# Fitting a nanobody to a Streptomyces anti-sigma factor antagonist

The starting design is a 115-residue nanobody that lies across a largely helical face of its target, an anti-sigma factor antagonist from Streptomyces.

Target sequence: MEEGQYYPRLDGPRRAAGGTTVLELRGDLDILAVSVLSDRLDEFTGAQGADLVIDLRAVTFIDCAGLSLLSRARHRTRQRGGRLRLTGVVAGGSVARLLRMTGLRGDFETVPEEAGSEDALAADGADRDGLPAGADDIAVA

Starting nanobody: QVQLQESGGGLVQAGGSLRLSCAASGSISGTLEDTWYRQAPGKQREWVATMFLLGLTDYASSVEGRFTLSRDNAKNTVYLQMNSLKPEDTAVYYCNLRIGDTDYWGQGTQVTVSS

Predicted structure:
């Protein structure tokens, strides 16, 4: 039985170009998310020198509890010599509005969401120096 | 615009406890993060602990399990409870409050732990 679309989940890790680890957060980032996701996030944010991207495109709701989860992840990563960036923070979206309203906009480095995950998957899955023969199916992912 | 004053430091025997306070001259209800740092003579300033919104925390490994953060918004005060103190905890302790986009710093309070 699958959990509903609002249940907080962390999918990943997924390796991206340059050794960056992508963690996808999904569902409502609220007090339940703090309860169910903190330990899993701590495994990644507690690593020395981690290079993390948190993908927020599938987040359906976020409040101050969810924001605390992100702030703690950023802080833990920085204190251990790593970096944490956000993607999926769409201008005018709920996450962007909450960050602006709380004054935390400057705390987070964001990666723009234009041709997004297709480019990341292409870089992750294909070696452009190796000129793939045939169709470029990775552009459809 | 907010002024911070640390207090609660002093001389204590190893194994003892102290509670540091960081009192603000204005409201801290908008505090996004509160952080304690410490600096021993001749050393770089060291991060000790941070509290985030809704009471989530993170601690330096050297103090985890011994130090505990808390906050009382009604008293505009942040606390650092320090238990099982060791001589290596001797330092000036500074509080930092992040309110909106602005960091506020106190002047520091001396903690001296003797054997």
């Amino acid at each position: 039985m699958e959990e509903g679309q609002y249940y907080p989940r962390l999918d990943g890790p997924r390796r991206a170009a340059g050794g960056t680890t992508v963690l996808e957060l999904r569902g409502d980032l609220d007090i339940l998310a703090v309860s169910v996701l903190s330990d899993r996030l701590d495994e990644f944010t507690g690593a020395q020198g981690a290079d993390l991207v948190i993908d927020l495109r599938a987040v359906t709701f976020i409040d101050c509890a969810g924001l605390s989860l992100l702030s703690r992840a950023r802080h833990r990563t920085r204190q251990r010599g790593g970096r944490l960036r956000l993607t999926g923070v769409v201008a005018g979206g709920s996450v962007a509005r909450l960050l602006r309203m709380t004054g935390l906009r400057g705390d987070f480095e964001t990666v723009p969401e234009e041709a997004g995950s297709e480019d990341a998957l292409a870089a992750d899955g294909a070696d452009r120096d190796g000129l793939p023969a045939g169709a470029d199916d990775i552009a459809v992912a | 615009q907010v002024q911070l004053q640390e207090s609660g430091g002093g001389l204590v025997q190893a194994g003892g406890s102290l509670r540091l306070s960081c009192a603000a001259s204005g409201s801290i209800s908008g505090t996004l993060e509160d952080t304690w740092y410490r600096q021993a003579p001749g050393k770089q300033r060291e991060w000790v602990a941070t509290m985030f919104l809704l009471g989530l925390t993170d601690y330096a490994s050297s103090v985890e399990g011994r130090f505990t953060l808390s906050r009382d918004n009604a008293k505009n005060t942040v606390y650092l409870q320090m238990n099982s103190l060791k001589p290596e905890d001797t330092a000036v302790y500074y509080c930092n409050l992040r309110i909106g986009d602005t960091d506020y710093w106190g002047q520091g309070t001396q903690v001296t732990v003797s054997s």

Structures and binding effects alike are predictions from scoring computer-built interfaces, not measurements. Numbering runs sequentially along each chain and follows no antibody scheme.

Of the binding loops, CDR2 does most of the touching. Its Thr50 and Phe52 meet target His75, Leu54 and Leu56 cover neighbouring helical surface, and Asp58 pairs with target Arg76 and Arg80. Glu33 in CDR1 and Arg98 in CDR3 both lie near target Asp107.

## The CDR3 edge and the CDR2 tip

What happens when CDR3 changes glycine 100 to phenylalanine?

Prediction: The design scores above the start, and the replacement is kept. Glycine only grazes target Gly103, whereas the ring lies against both Thr102 and Gly103, probably covering surface that a residue without a side chain leaves open.

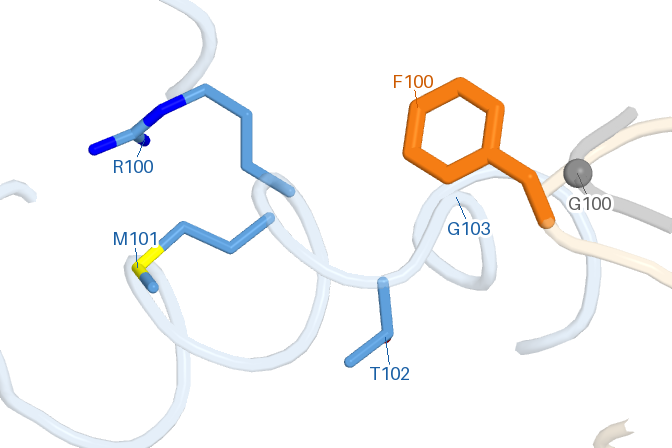
Glycine 100 to phenylalanine beside target Met101, Thr102 and Gly103, with the old residue gray, the new orange and the target blue. Only one of the repeated predictions is pictured each time, with dashes for its possible hydrogen bonds; only those that persist from model to model count as bonds in the text.

How does leucine 54 to phenylalanine fare in CDR2?

Prediction: Computed affinity is higher than for the best design so far, so Phe54 carries forward. Leucine rests against target Ala65, while the larger ring also reaches Ile31 and Cys64, a nonpolar patch that plausibly suits it. Elsewhere, binder Phe100 gains target Met101, and binder Leu53 loses Cys64.

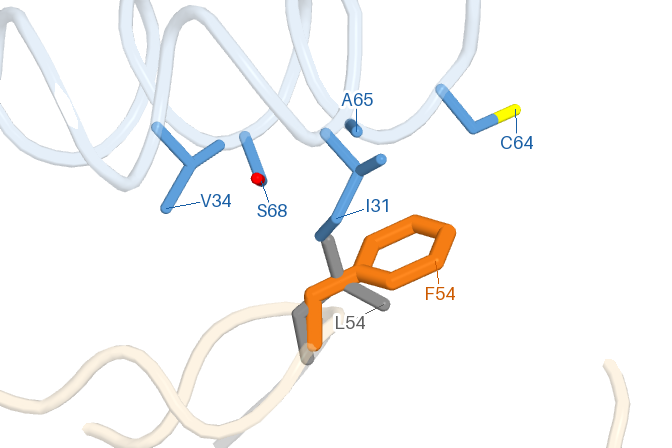
Leucine 54 to phenylalanine near target Ile31, Cys64 and Ala65.

## Aromatic side chains in CDR2 and CDR3

What does phenylalanine 52 to isoleucine do in CDR2?

Prediction: It scores far below the best design so far and is dropped. Phenylalanine spans target Ser71, Arg72 and His75; isoleucine trades His75 for Ser68. Both are hydrophobic, so the ring's reach or flat shape seems to matter.

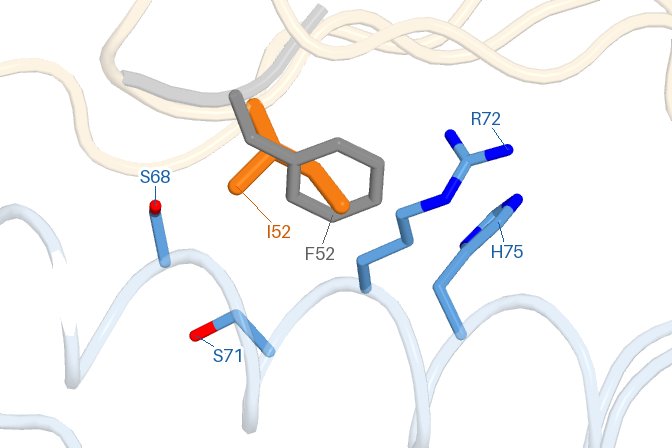
Phenylalanine 52 to isoleucine among target Ser68, Ser71, Arg72 and His75.

And phenylalanine 52 to aspartate?

Prediction: Modelled affinity is far lower, and Phe52 stays. Aspartate hydrogen-bonds to target Ser68 but gives up the ring's contacts. The nanobody moves, parting its Leu32 from target Thr102 and its Leu56 from Val34. The polar bond apparently cannot repay the lost packing.

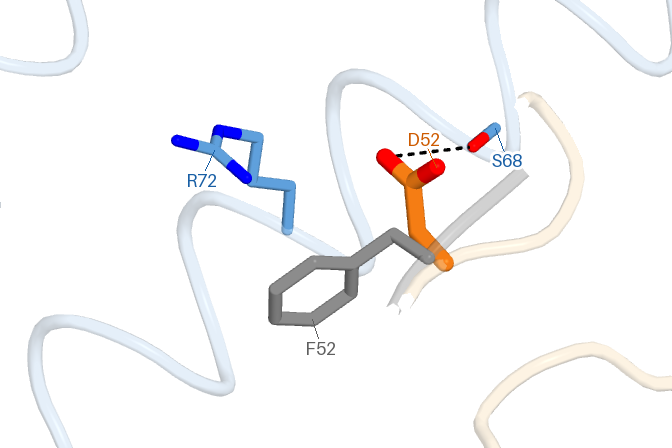
Phenylalanine 52 to aspartate near target Ser68 and Arg72, with the old binder overlaid on the new pose.

In CDR3, what comes of phenylalanine 100 to histidine?

Prediction: The score is about level with the best design so far, which keeps Phe100. Histidine still lies against target Thr102 and Gly103, and swaps packing against Met101 for a hydrogen bond to its backbone. This edge appears to accept either ring.

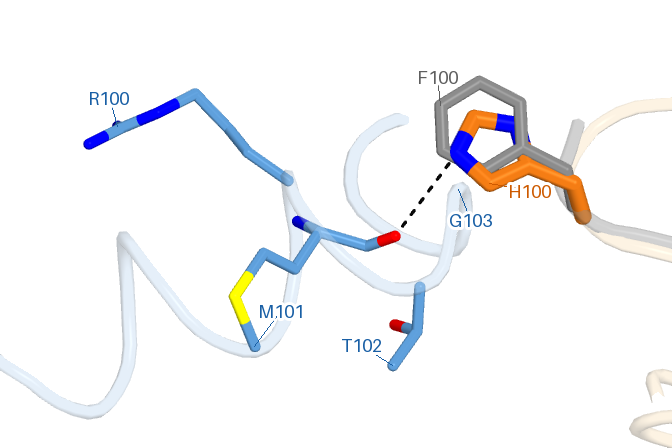
Phenylalanine 100 to histidine alongside target Met101, Thr102 and Gly103.

How does CDR2 respond to phenylalanine 52 to glutamate?

Prediction: This design is far inferior by the score and is set aside. Glutamate touches target Arg72 and hydrogen-bonds to its backbone, but loses Ser71 and His75 as the binder repositions. Despite the nearby arginine, a negative charge seems a poor substitute for an aromatic face.

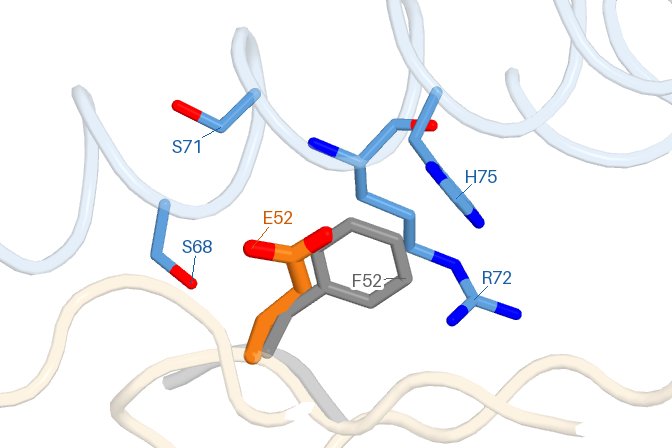
Phenylalanine 52 to glutamate near target Ser71, Arg72 and His75, with the old binder superimposed on the new pose.

What about phenylalanine 54 to tyrosine?

Prediction: Expected affinity is essentially unchanged, and Phe54 remains. Both rings contact target Ile31, Cys64 and Ala65, suggesting that the ring does the work and the added hydroxyl is tolerated.

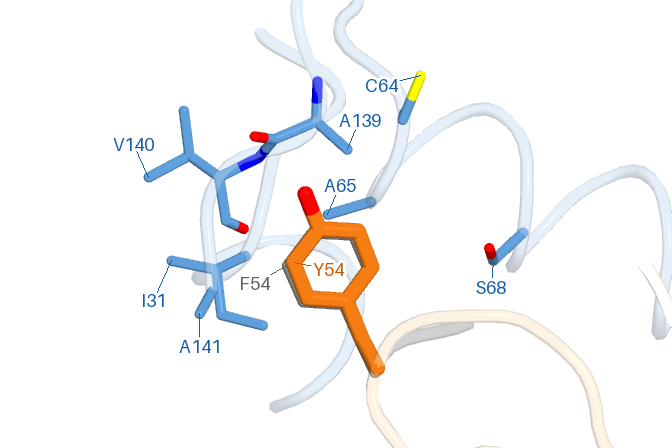
Phenylalanine 54 to tyrosine beside target Ile31, Cys64 and Ala65.

## Across the binding loops

What follows from combining leucine 56 to tyrosine in CDR2 with arginine 98 to lysine and aspartate 101 to arginine in CDR3?

Prediction: The combination scores far below the best design so far and is discarded. Tyr56 keeps target Val34 and Arg72 while exchanging Ser68 for Ser38. Lys98 touches target Leu104 but lacks arginine's salt bridge to Asp107 and hydrogen bond to the Gly103 backbone. Binder position 101 moves from target Gly103 to Met101 and Thr102. The lost charge pair may be costly, though no replacement can be blamed individually.

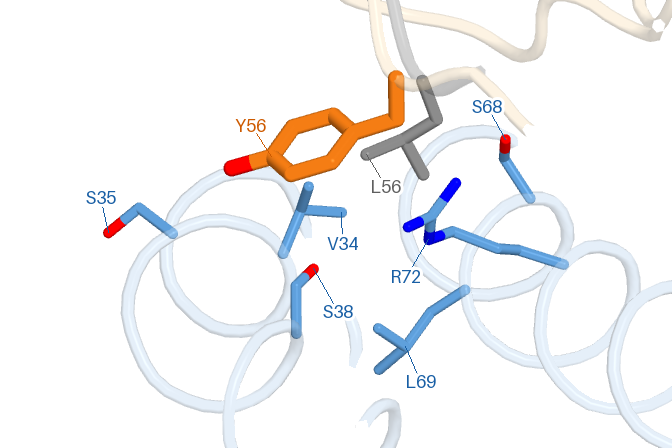
Leucine 56 to tyrosine among target Val34, Ser38, Ser68 and Arg72.

What follows from combining glutamate 33 to tyrosine in CDR1 with leucine 56 to tyrosine and arginine 98 to lysine?

Prediction: This set is superior by the score and becomes the best design so far. Tyr33 leans against target His75 and removes a negative charge near Asp107. Tyr56 again reaches target Ser38, and this time Lys98 holds the salt bridge to Asp107. The nanobody resettles, with its Phe52 exchanging target Ser71 for Arg76. Less repulsion and new ring contacts could both help, but the gain belongs to the replacements together.

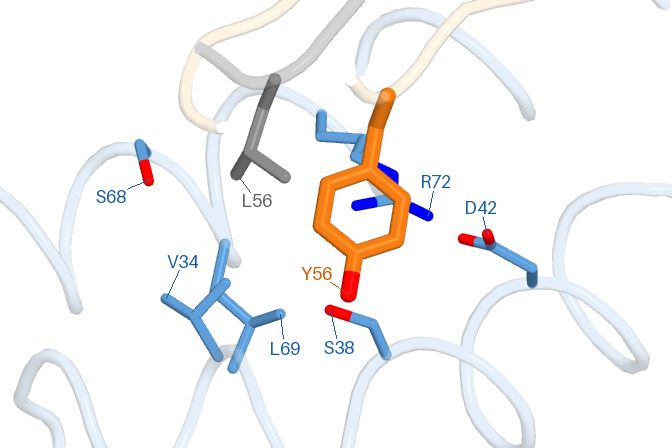
Leucine 56 to tyrosine with target Val34, Ser38, Asp42 and Arg72.

Where do phenylalanine 52 to serine, tyrosine 59 to leucine and aspartate 101 to isoleucine leave the design?

Prediction: Its computed affinity is far lower, so none is kept. Ser52 retains target Arg72 but loses His75 and Arg76. Binder position 59 in CDR2 still only brushes target Arg80, and position 101 still meets Gly103. The earlier single replacements make the missing Phe52 ring the likeliest cause, although this design does not isolate it.

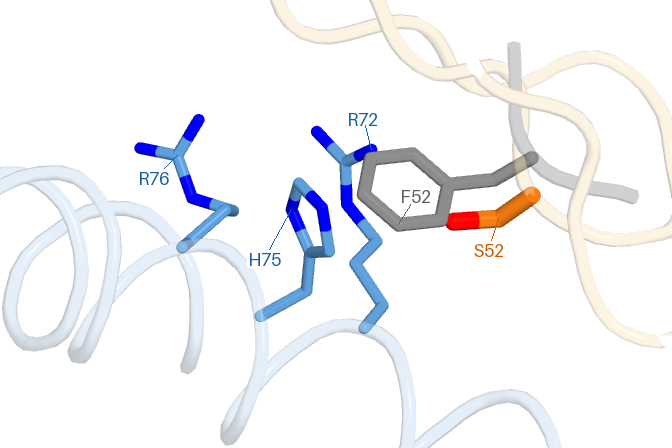
Phenylalanine 52 to serine facing target Arg72, His75 and Arg76.

What is the effect of tyrosine 33 to glutamate, tyrosine 56 to leucine and phenylalanine 100 to glycine?

Prediction: Restoring these starting residues scores far below the best design so far, and the rings stay. In an altered pose, Glu33 hydrogen-bonds to target His75 but again sits near the negative Asp107. Leu56 returns from target Ser38 to Ser68, and Gly100 hardly reaches Thr102. Renewed repulsion and thinner packing probably share the cost.

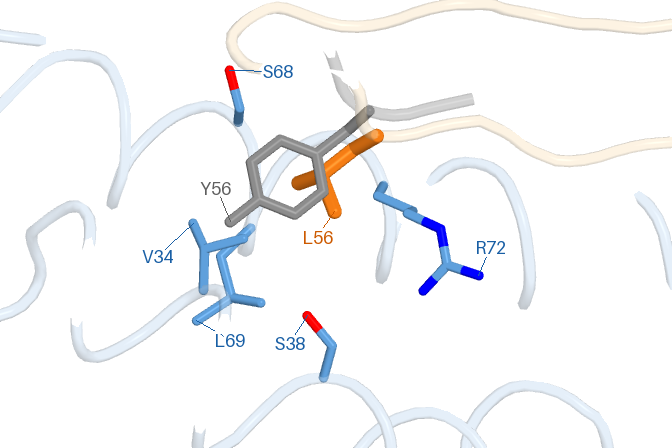
Tyrosine 56 to leucine near target Val34, Ser38, Ser68 and Arg72, with the old binder overlaid on the new pose.

## Around target His75, Arg76 and Arg80

What does tyrosine 33 to threonine do alone?

Prediction: The design is inferior by the score, so Tyr33 is retained. Threonine loses target His75 and finds no lasting partner, while the binder moves and its Phe52 leaves Arg76. Since both residues are neutral, tyrosine seems to offer more than the removal of glutamate's charge.

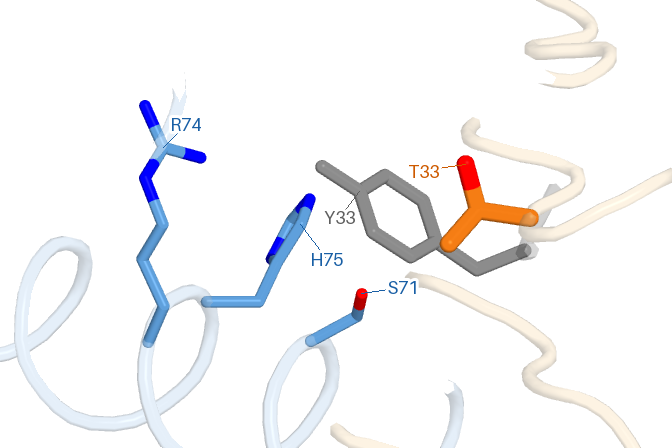
Tyrosine 33 to threonine near target Ser71, Arg74 and His75.

How does aspartate 58 to lysine play out in CDR2?

Prediction: Modelled affinity is far lower, and the replacement is dropped. Aspartate forms salt bridges with target Arg76 and Arg80, which would be expected to repel lysine. The variant cannot be placed reliably, so its contacts are unknown.

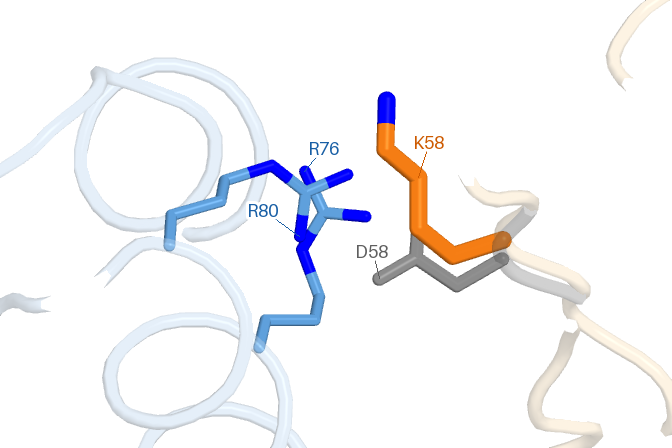
Aspartate 58 to lysine beside target Arg76 and Arg80, with the variant superimposed on the earlier pose.

What about threonine 50 to isoleucine, also in CDR2?

Prediction: It scores far below the best design so far, leaving Thr50 in place. Isoleucine still touches target His75 but has no hydroxyl to hydrogen-bond with it. The binder tilts into another pose, where its Tyr33 loses His75 and its Phe52 loses Arg76, despite some new contacts elsewhere. Threonine's bond and small size may help align the neighbouring rings.

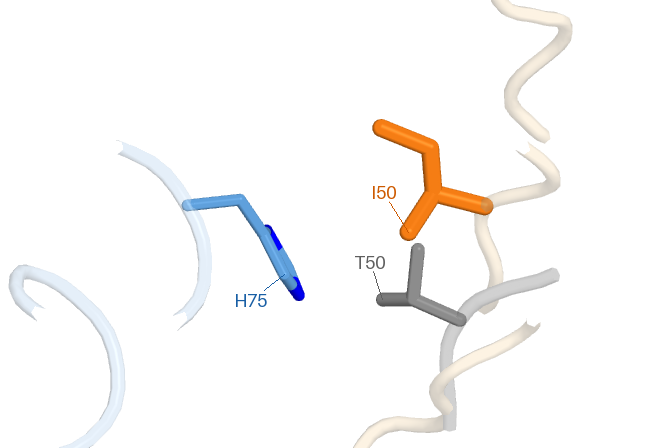
Threonine 50 to isoleucine next to target His75.

## Charged positions in CDR2 and CDR3

What results from aspartate 58 to asparagine, lysine 98 to glycine and phenylalanine 100 to arginine?

Prediction: By the score this design is far inferior, and it is not carried forward. It removes the charges that pair with target Arg76, Arg80 and Asp107, along with the ring against Thr102. Those losses could explain the drop, but they cannot be separated, and the modelled placement is too uncertain to reveal new contacts.

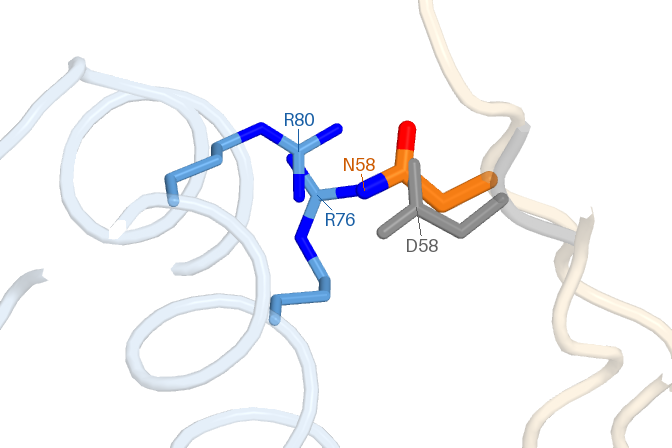
Aspartate 58 to asparagine near target Arg76 and Arg80, with the variant overlaid on the earlier pose.

How does aspartate 101 to glutamate compare?

Prediction: It scores about the same as the best design so far, and Asp101 stays. Either acid rests against target Gly103, so the extra length appears to make little difference.

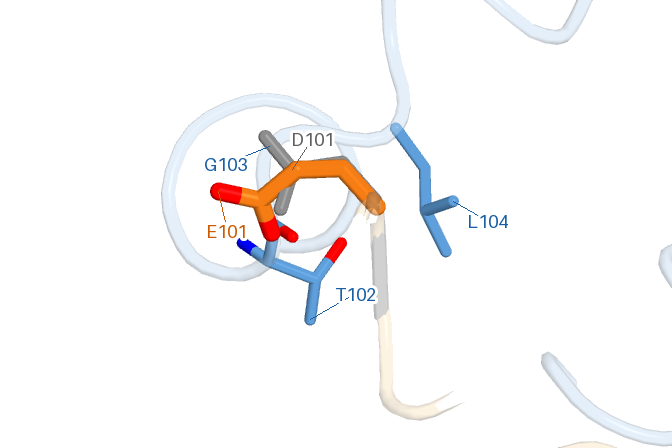
Aspartate 101 to glutamate beside target Thr102, Gly103 and Leu104.

## What this target wants from a binder

The best design overall carries Tyr33, Phe54, Tyr56, Lys98 and Phe100. It scores far above the start, and its interface is predicted with confidence.

Final nanobody: QVQLQESGGGLVQAGGSLRLSCAASGSISGTLYDTWYRQAPGKQREWVATMFLFGYTDYASSVEGRFTLSRDNAKNTVYLQMNSLKPEDTAVYYCNLKIFDTDYWGQGTQVTVSS

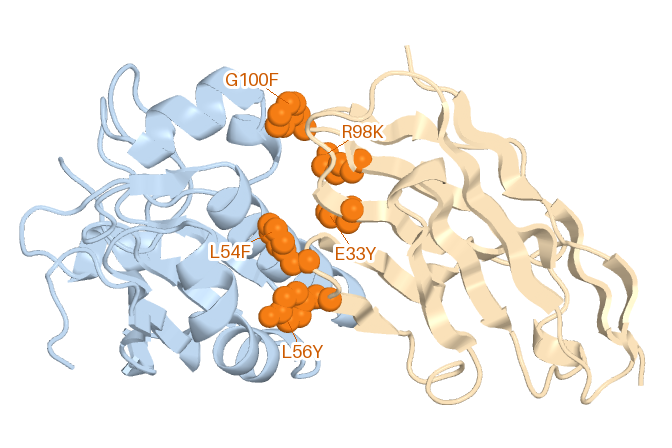
The whole final complex, with the target pale blue, the binder pale orange and side chains that differ from the start as orange spheres.

The predictions favor a binder centred on target His75, with a small hydrogen-bonding threonine at binder position 50 and aromatic rings at 33 and 52. They also favor complementary charges on either side: binder Asp58 facing target Arg76 and Arg80, and probably a positive residue at 98 facing Asp107, though that position is never changed alone.

Farther out, rings are favored at binder position 54, where phenylalanine or tyrosine covers target Ile31 and Ala65, and at 100, where phenylalanine or histidine meets Thr102. Binder Tyr56 fits against target Val34, Ser38 and Arg72, but its own contribution is unresolved.

The replacements to avoid, by these predictions, are those that remove the ring at binder position 52, shrink 33 to threonine, make 50 purely hydrophobic or reverse the charge at 58. An acid close to target Asp107 also looks unfavorable, although that evidence comes only from combined replacements.